# Substitutions in a minibinder against an ester cyclase

The binder covers a largely hydrophobic surface on an ester cyclase from the Terrabacteria group. Methionine-bearing loops and neighbouring helices supply the nonpolar side chains, with arginine, lysine and glutamate among them.

Target sequence: MSTEENKDLVQRYIATWNSGDLEGMAEFWSPDMVHHTRMGSHGFESVLTIVSDFMRAFPDLRFTIEDILADGDRVATRMTATGTHTGSYMGKEATGNKVSCSVFGVARVQDGKLVEHWGVTDELHLMEQVGLVPEEYLAAMA

Starting binder, 65 residues: PPEGMNLADAITELFYMVAKAKDDEDLEAIEEFREEAAENLSPFDALHLISLYEELIDLWRAKNQ

Co-folded model of the target and the binder:
């Protein structure tokens, strides 16, 4: 696929996520997909769990693409994720707080599927917004 | 021991311990806490806690060098 087609694929994938369609999102993934995070590498089934956990914690989760760049089989995105904490997140019961954080990723596309992804979410900011970070720590970092 | 502690409580305690840490003895106590808490969590929750622990220790060392 061309770089423009790869970019379009990633844009459609994000739009599917924004519609809340988990089954539709998984149709973009290769069965052999590898997703890399700070927690390690995750296969198809583990990614399903990660996505489901986010959608459970923030059912109105929405990604806004701030920048999208493509070169060869790679697509890089800078996004803002927004949502409302109405489900359990990292064991924290719903607070009703609105959250916003940066999300960066690089996706590798092959044969019209996402085959590999490197992702970074600003999780400290997310944790702060749902009340997981005590005032003592925030003061110590000041 | 952190028996019965869920991931959220473990995360908050980890932040508290790091905020108070002053020396390598304190860091050793944090590592022991992380090991014990992780044993009582699901594998995925343990990965969350371990990953956070590593980042907080790195940040602490960068600040206190």
């Amino acid at each position: 696929m061309s770089t423009e087609e790869n970019k379009d694929l990633v844009q459609r994938y994000i739009a599917t996520w924004n519609s809340g369609d988990l089954e539709g999102m998984a149709e973009f993934w290769s069965p052999d997909m590898v997703h890399h995070t700070r927690m390690g590498s995750h296969g198809f089934e583990s990614v399903l769990t990660i996505v489901s956990d986010f959608m459970r914690a923030f059912p109105d989760l929405r990604f806004t693409i701030e920048d999208i760049l493509a070169d060869g089989d790679r697509v890089a995105t800078r996004m803002t994720a927004t949502g409302t904490h109405t489900g359990s997140y990292m064991g924290k019961e719903a607070t009703g707080n609105k959250v916003s954080c940066s999300v960066f990723g690089v996706a590798r596309v092959q044969d019209g599927k996402l085959v590999e992804h490197w992702g970074v979410t600003d999780e400290l900011h997310l944790m702060e917004q749902v009340g997981l970070v005590p005032e003592e720590y925030l003061a110590a970092m000041a | 021991p952190p028996e019965g502690m869920n991931l959220a409580d473990a995360i908050t305690e980890l932040f508290y311990m790091v905020a108070k840490a002053k020396d390598d003895e304190d860091l050793e106590a944090i590592e022991e806490f992380r090991e014990e808490a992780a044993e009582n969590l699901s594998p995925f929750d343990a990965l969350h806690l371990i990953s956070l622990y590593e980042e907080l220790i790195d940040l602490w060392r960068a600040k206190n060098q």

Binder helix 1 lies against target M90 to K92 and a patch spanning L124 to Y137, while helix 3 reaches target R38 and M39. All structures and binding changes here are computed rather than measured. Each variant makes its substitutions in the incumbent, the best binder so far.

## Variant 1

L to R at position 7, A to Y at position 8 and L to F at position 56 are judged far worse for predicted binding than the incumbent. No reliable pose emerges. Binder A8 shares a backbone hydrogen bond with target M90, an approach that may be too close for tyrosine.

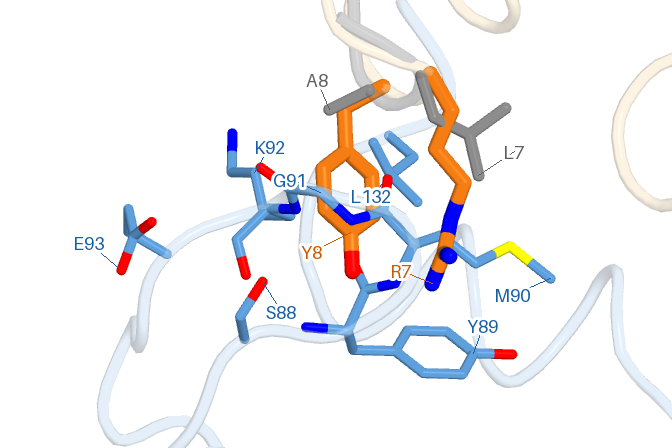
A to Y at position 8 and L to R at position 7, overlaid on the incumbent's pose near target M90 to K92, with old side chains gray, new ones orange and target residues blue. Only one of the repeated predictions is pictured each time, with dashes for its possible hydrogen bonds; the text follows the consensus of the predictions, so the two can differ.

## Variant 2

With L to Y at position 7, I to L at position 11 and L to A at position 52, predicted affinity falls steeply. The original residues together cover target M90, L132 and M127. Reshaping them may spoil that hydrophobic fit, though the new complex is too uncertain to inspect.

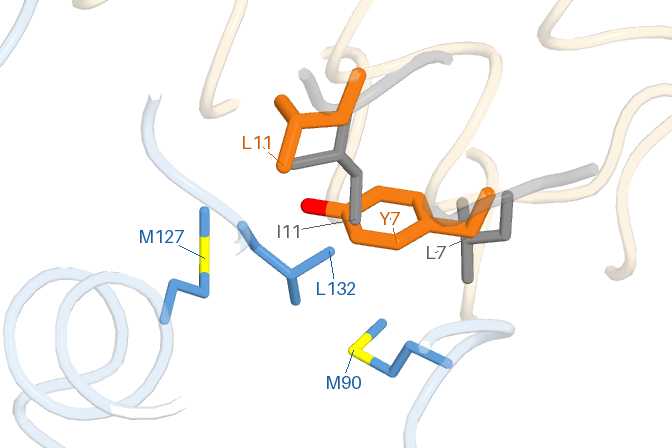
I to L at position 11 and L to Y at position 7, near target M90 and L132.

## Variant 3

A to L at position 8, F to H at position 15 and F to L at position 44 show greatly reduced modelled binding, without a dependable pose. Binder F15 nestles among target L124, M127, V133, P134 and Y137, a nonpolar setting that probably suits the more polar histidine poorly.

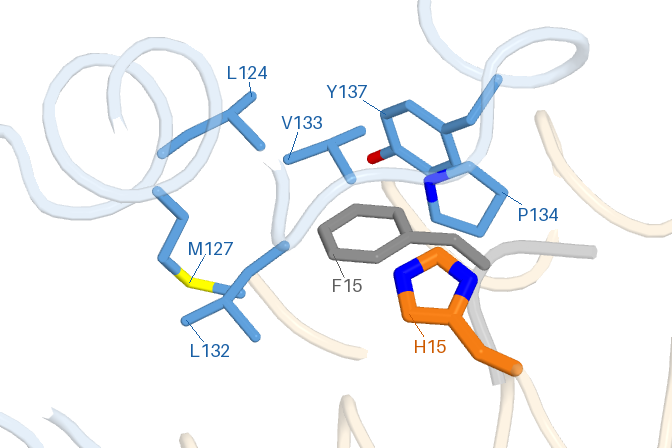
F to H at position 15, near target L124, V133 and Y137.

## Variant 4

F to L at position 15, Y to I at position 16 and S to D at position 51 are predicted to bind worse. The smaller leucine loses target L124 and M127, and isoleucine loses target E136. Binder D51 gains a salt bridge to target R38, apparently too little compensation.

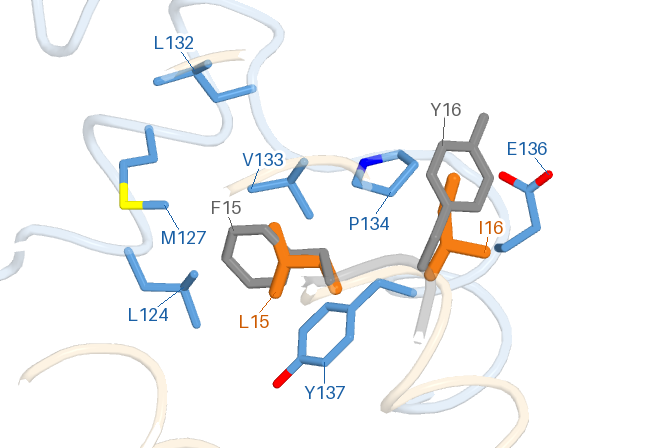
F to L at position 15 and Y to I at position 16, near target M127 and E136.

## Variant 5

For H to Y at position 48, E to D at position 55 and K to G at position 63, computed affinity falls. Tyrosine adds a hydrogen bond to target E123 and aspartate keeps the salt bridge to target R38. However, glycine gives up lysine's hydrogen bond to the target A140 backbone, and helix 1 loses some packing against target M90 and P134, which may outweigh the gains.

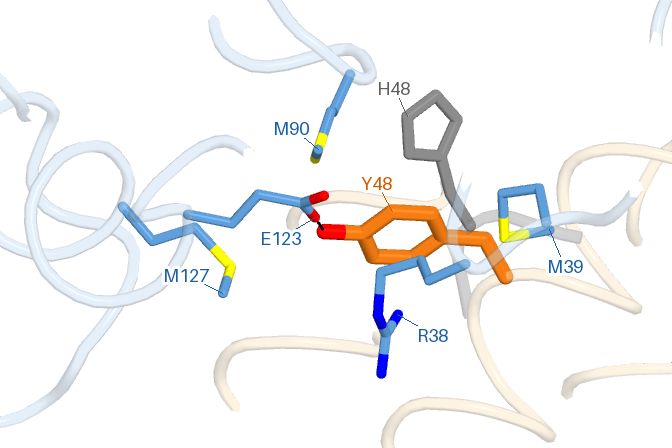
H to Y at position 48, near target M39, M90 and E123.

## Variant 6

L to I at position 7, A to W at position 19 and E to W at position 55 show much weaker predicted binding. The model cannot place this binder reliably. Tryptophan may crowd target E136 and Y137 at position 19, and cannot keep glutamate's salt bridge to target R38 at position 55.

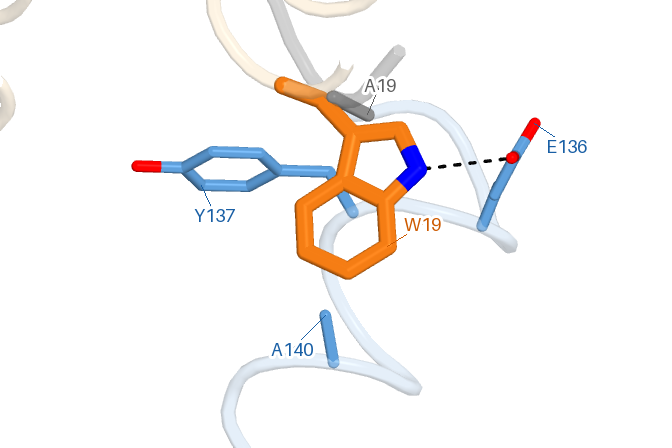
A to W at position 19, near target E136 and Y137.

## Variant 7

The model judges I to T at position 11, F to N at position 15 and A to L at position 19 far worse, and finds no convincing pose. Threonine and asparagine plausibly strip helix 1 of the nonpolar surface that meets target M90, L132 and V133.

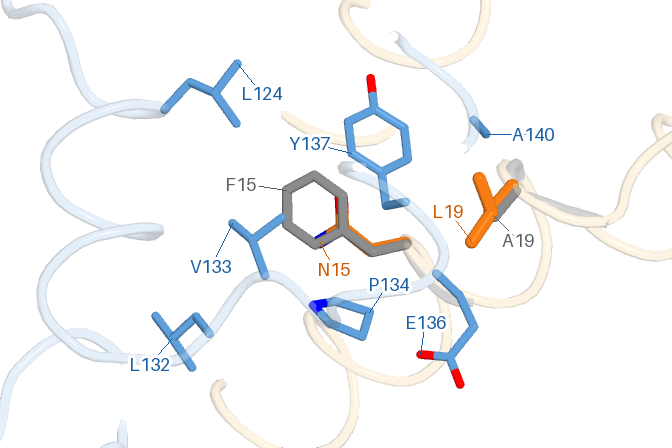
F to N at position 15 and A to L at position 19, overlaid on the incumbent's pose near target V133 and Y137.

## Variant 8

With A to V at position 8, I to F at position 11 and L to I at position 47, expected affinity drops sharply. The new contacts are unresolved, but branched valine and bulky phenylalanine could push helix 1 off the target's M90 loop.

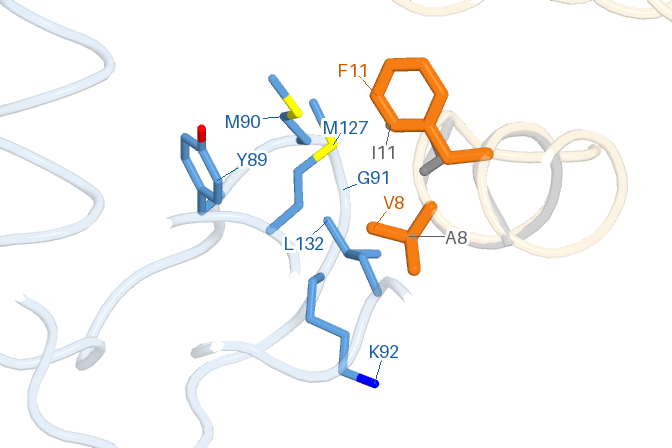
A to V at position 8 and I to F at position 11, overlaid on the incumbent's pose near target M90 and L132.

## Variant 9

A to V at position 19, L to W at position 47 and H to D at position 48 show far poorer computed binding and no settled pose. Valine may crowd target Y137, while aspartate would bring a charge to where histidine meets target M39 and M90.

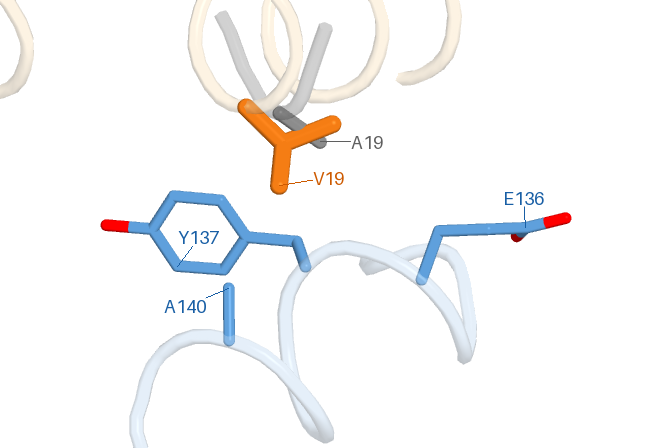
A to V at position 19, near target E136 and Y137.

## Variant 10

L to F at position 7, A to E at position 8 and Y to F at position 16 are judged worse in predicted binding. The binder adopts a different pose, losing A8's backbone hydrogen bond to target M90. Position 16 leaves target P134 and E136 for D67, L69 and R78, so phenylalanine's fit at the original site remains unknown.

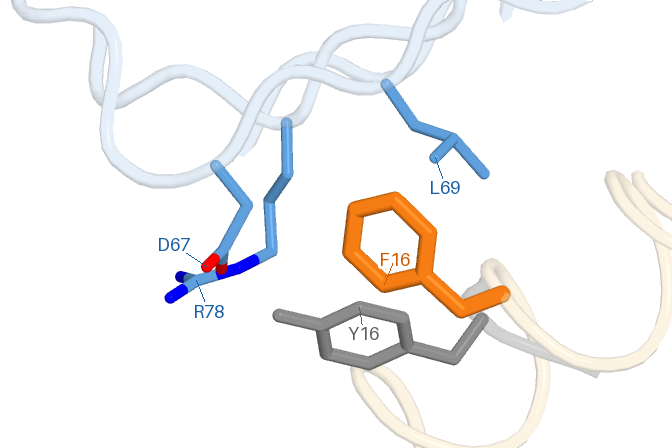
Y to F at position 16 near target D67, L69 and R78, with the old binder overlaid on the new pose.

## Variant 11

For F to Y at position 15, L to K at position 56 and L to A at position 59, modelled affinity falls heavily. No pose is trustworthy. Burying a hydroxyl in F15's nonpolar niche could be costly, as could replacing the leucines beside target Y137.

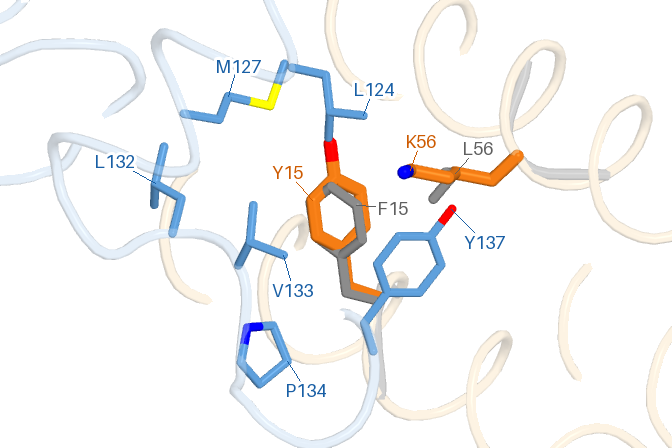
F to Y at position 15 and L to K at position 56, overlaid on the incumbent's pose near target L124 and Y137.

## Variant 12

T to I at position 12, Y to R at position 16 and L to M at position 47 show improved predicted binding. Isoleucine trades a hydrogen bond to the target L132 backbone for packing against that residue, and still meets target P134. Arginine keeps tyrosine's contacts and adds a salt bridge to target E136. Flexible methionine settles against target M39, which leucine only grazes. Any of these could contribute, and all carry forward in the new incumbent.

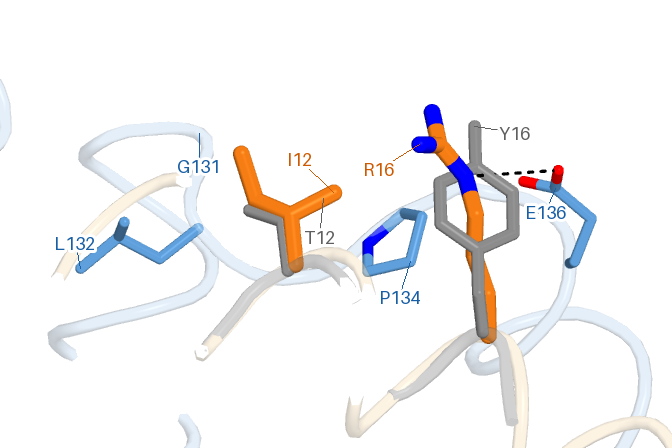
T to I at position 12 and Y to R at position 16, near target L132, P134 and E136.

## Variant 13

A to Y at position 8, F to W at position 15 and L to M at position 56 are predicted to bind far worse than the new incumbent. With no credible pose, overcrowding at the target's M90 loop and in F15's niche is only a possible explanation.

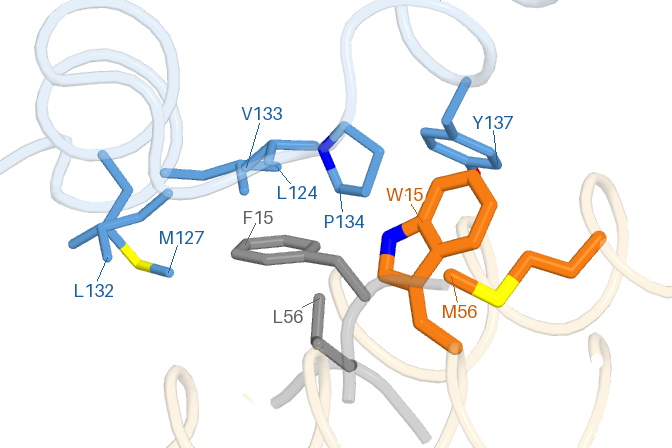
F to W at position 15 and L to M at position 56, near target M127 and Y137.

## Variant 14

With G to N at position 4, H to I at position 48 and S to D at position 51, computed affinity stays about level. Aspartate replaces the incumbent serine's hydrogen bonding to target R38 with a salt bridge, while isoleucine loses target M39 and only brushes M90. These effects may cancel. Position 4 makes no lasting contact, and the incumbent stays.

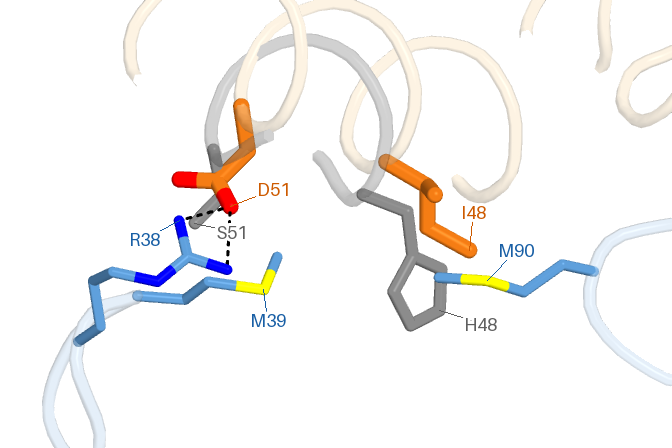
S to D at position 51 and H to I at position 48, near target R38, M39 and M90.

## Variant 15

S to D at position 51, E to D at position 54 and E to Q at position 55 show essentially unchanged predicted binding and are not kept. Binder D51 forms a salt bridge with target R38, which Q55 rests against and D54 skims. Possibly offsetting this, D51 nears the like-charged target E123, and binder L52 loses target M127.

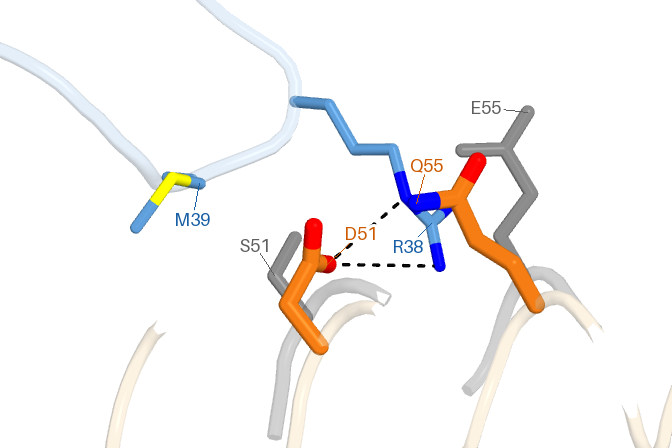
S to D at position 51 and E to Q at position 55, near target R38 and M39.

## Variant 16

The model judges N to H at position 40, F to M at position 44 and H to M at position 48 roughly equivalent, so the incumbent stays. Binder H40 and M44 have no persistent partner, and M48 keeps target M90. The lost contacts, position 44 with target T49 and position 48 with target M39, seem dispensable.

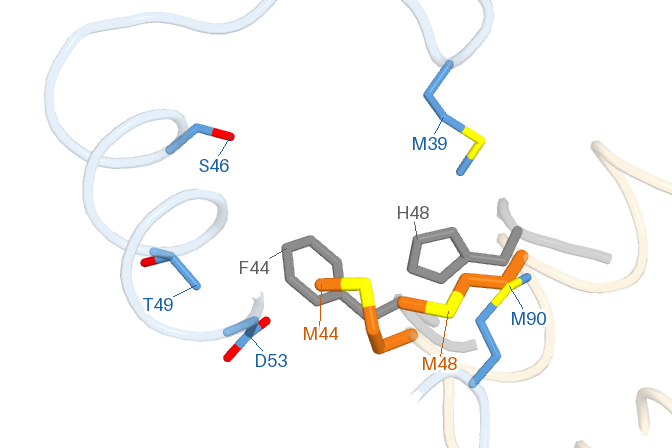
H to M at position 48 and F to M at position 44, near target M39, T49 and M90.

## Variant 17

For F to I at position 15, R to W at position 16 and L to Q at position 52, predicted affinity plunges and the placement becomes uncertain. Likely costs include losing F15's ring, the salt bridge to target E136 and a nonpolar partner for target M127.

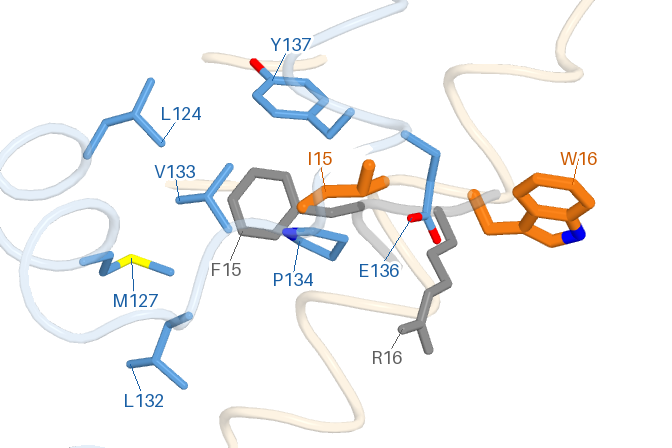
F to I at position 15 and R to W at position 16, near target P134, E136 and Y137.

## Variant 18

I to D at position 11, I to L at position 12 and M to I at position 47 show severely reduced modelled binding, with no clear pose. A carboxylate against nonpolar target M90 and L132 is the likeliest cause, though it is not tested alone.

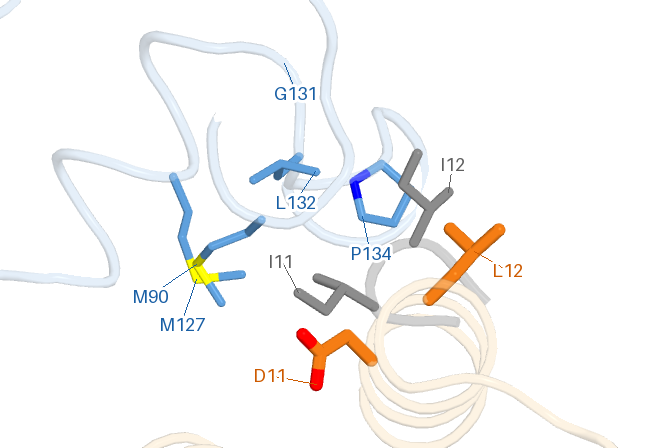
I to L at position 12 and I to D at position 11, near target M90, L132 and P134.

## Variant 19

F to M at position 44, S to D at position 51 and E to Q at position 55 are judged better in predicted binding, and all are kept. Aspartate forms a salt bridge with target R38 despite nearby target E123, and glutamine lies against R38 where glutamate only grazes it. Position 44 loses target T49, and binder H48 loses target M39.

Variant 15 shares D51 and Q55 without a gain, so the difference may lie in adding M44 or retaining E54. Binder L52 also keeps target M127 here, but the contacts do not settle the cause.

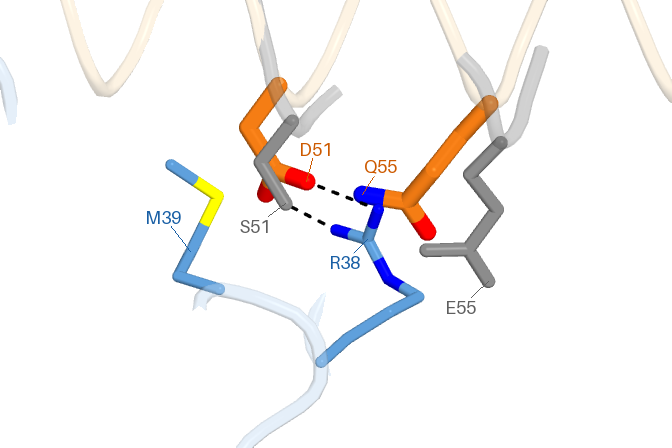
S to D at position 51 and E to Q at position 55, near target R38 and M39.

## What this target wants from a binder

The best design is variant 19, which inherits variant 12's substitutions. Its interface is modelled with confidence, and it is predicted to bind far better than the start.

Final binder: PPEGMNLADAIIELFRMVAKAKDDEDLEAIEEFREEAAENLSPMDAMHLIDLYEQLIDLWRAKNQ

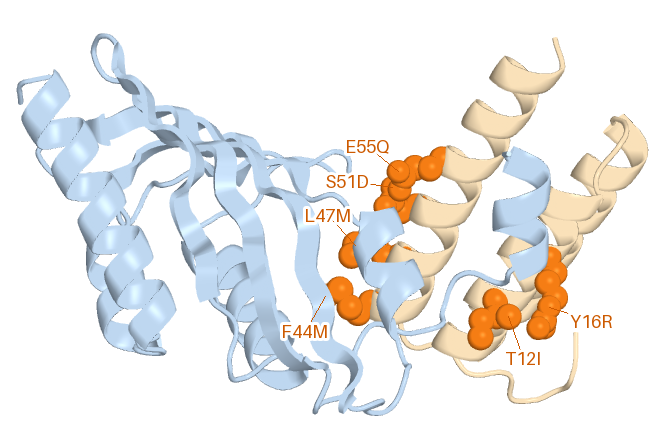
The final complex, with the target pale blue, the binder pale orange and side chains that differ from the start as orange spheres.

The predictions favor a closely fitted, hydrophobic helix 1, although grouped substitutions leave each position's role an inference. Binder F15 fills the niche between target L124 and Y137, while aliphatic L7, I11 and I12 together cover target M90, L132 and P134. Alanine suits the close approaches at positions 8 and 19, and arginine at position 16 complements target E136.

On helix 3, the predictions favor M47 against target M39, acidic D51 and neutral Q55 at target R38, L56 against target Y137, and K63 reaching the target A140 backbone. Positions 44 and 48 appear more tolerant.

The predictions argue against enlarging either alanine, making the hydrophobic contacts polar, or replacing binder L7, I11, F15, L52 or L56. Every variant that does so fares worse, even when the replacement is chemically similar.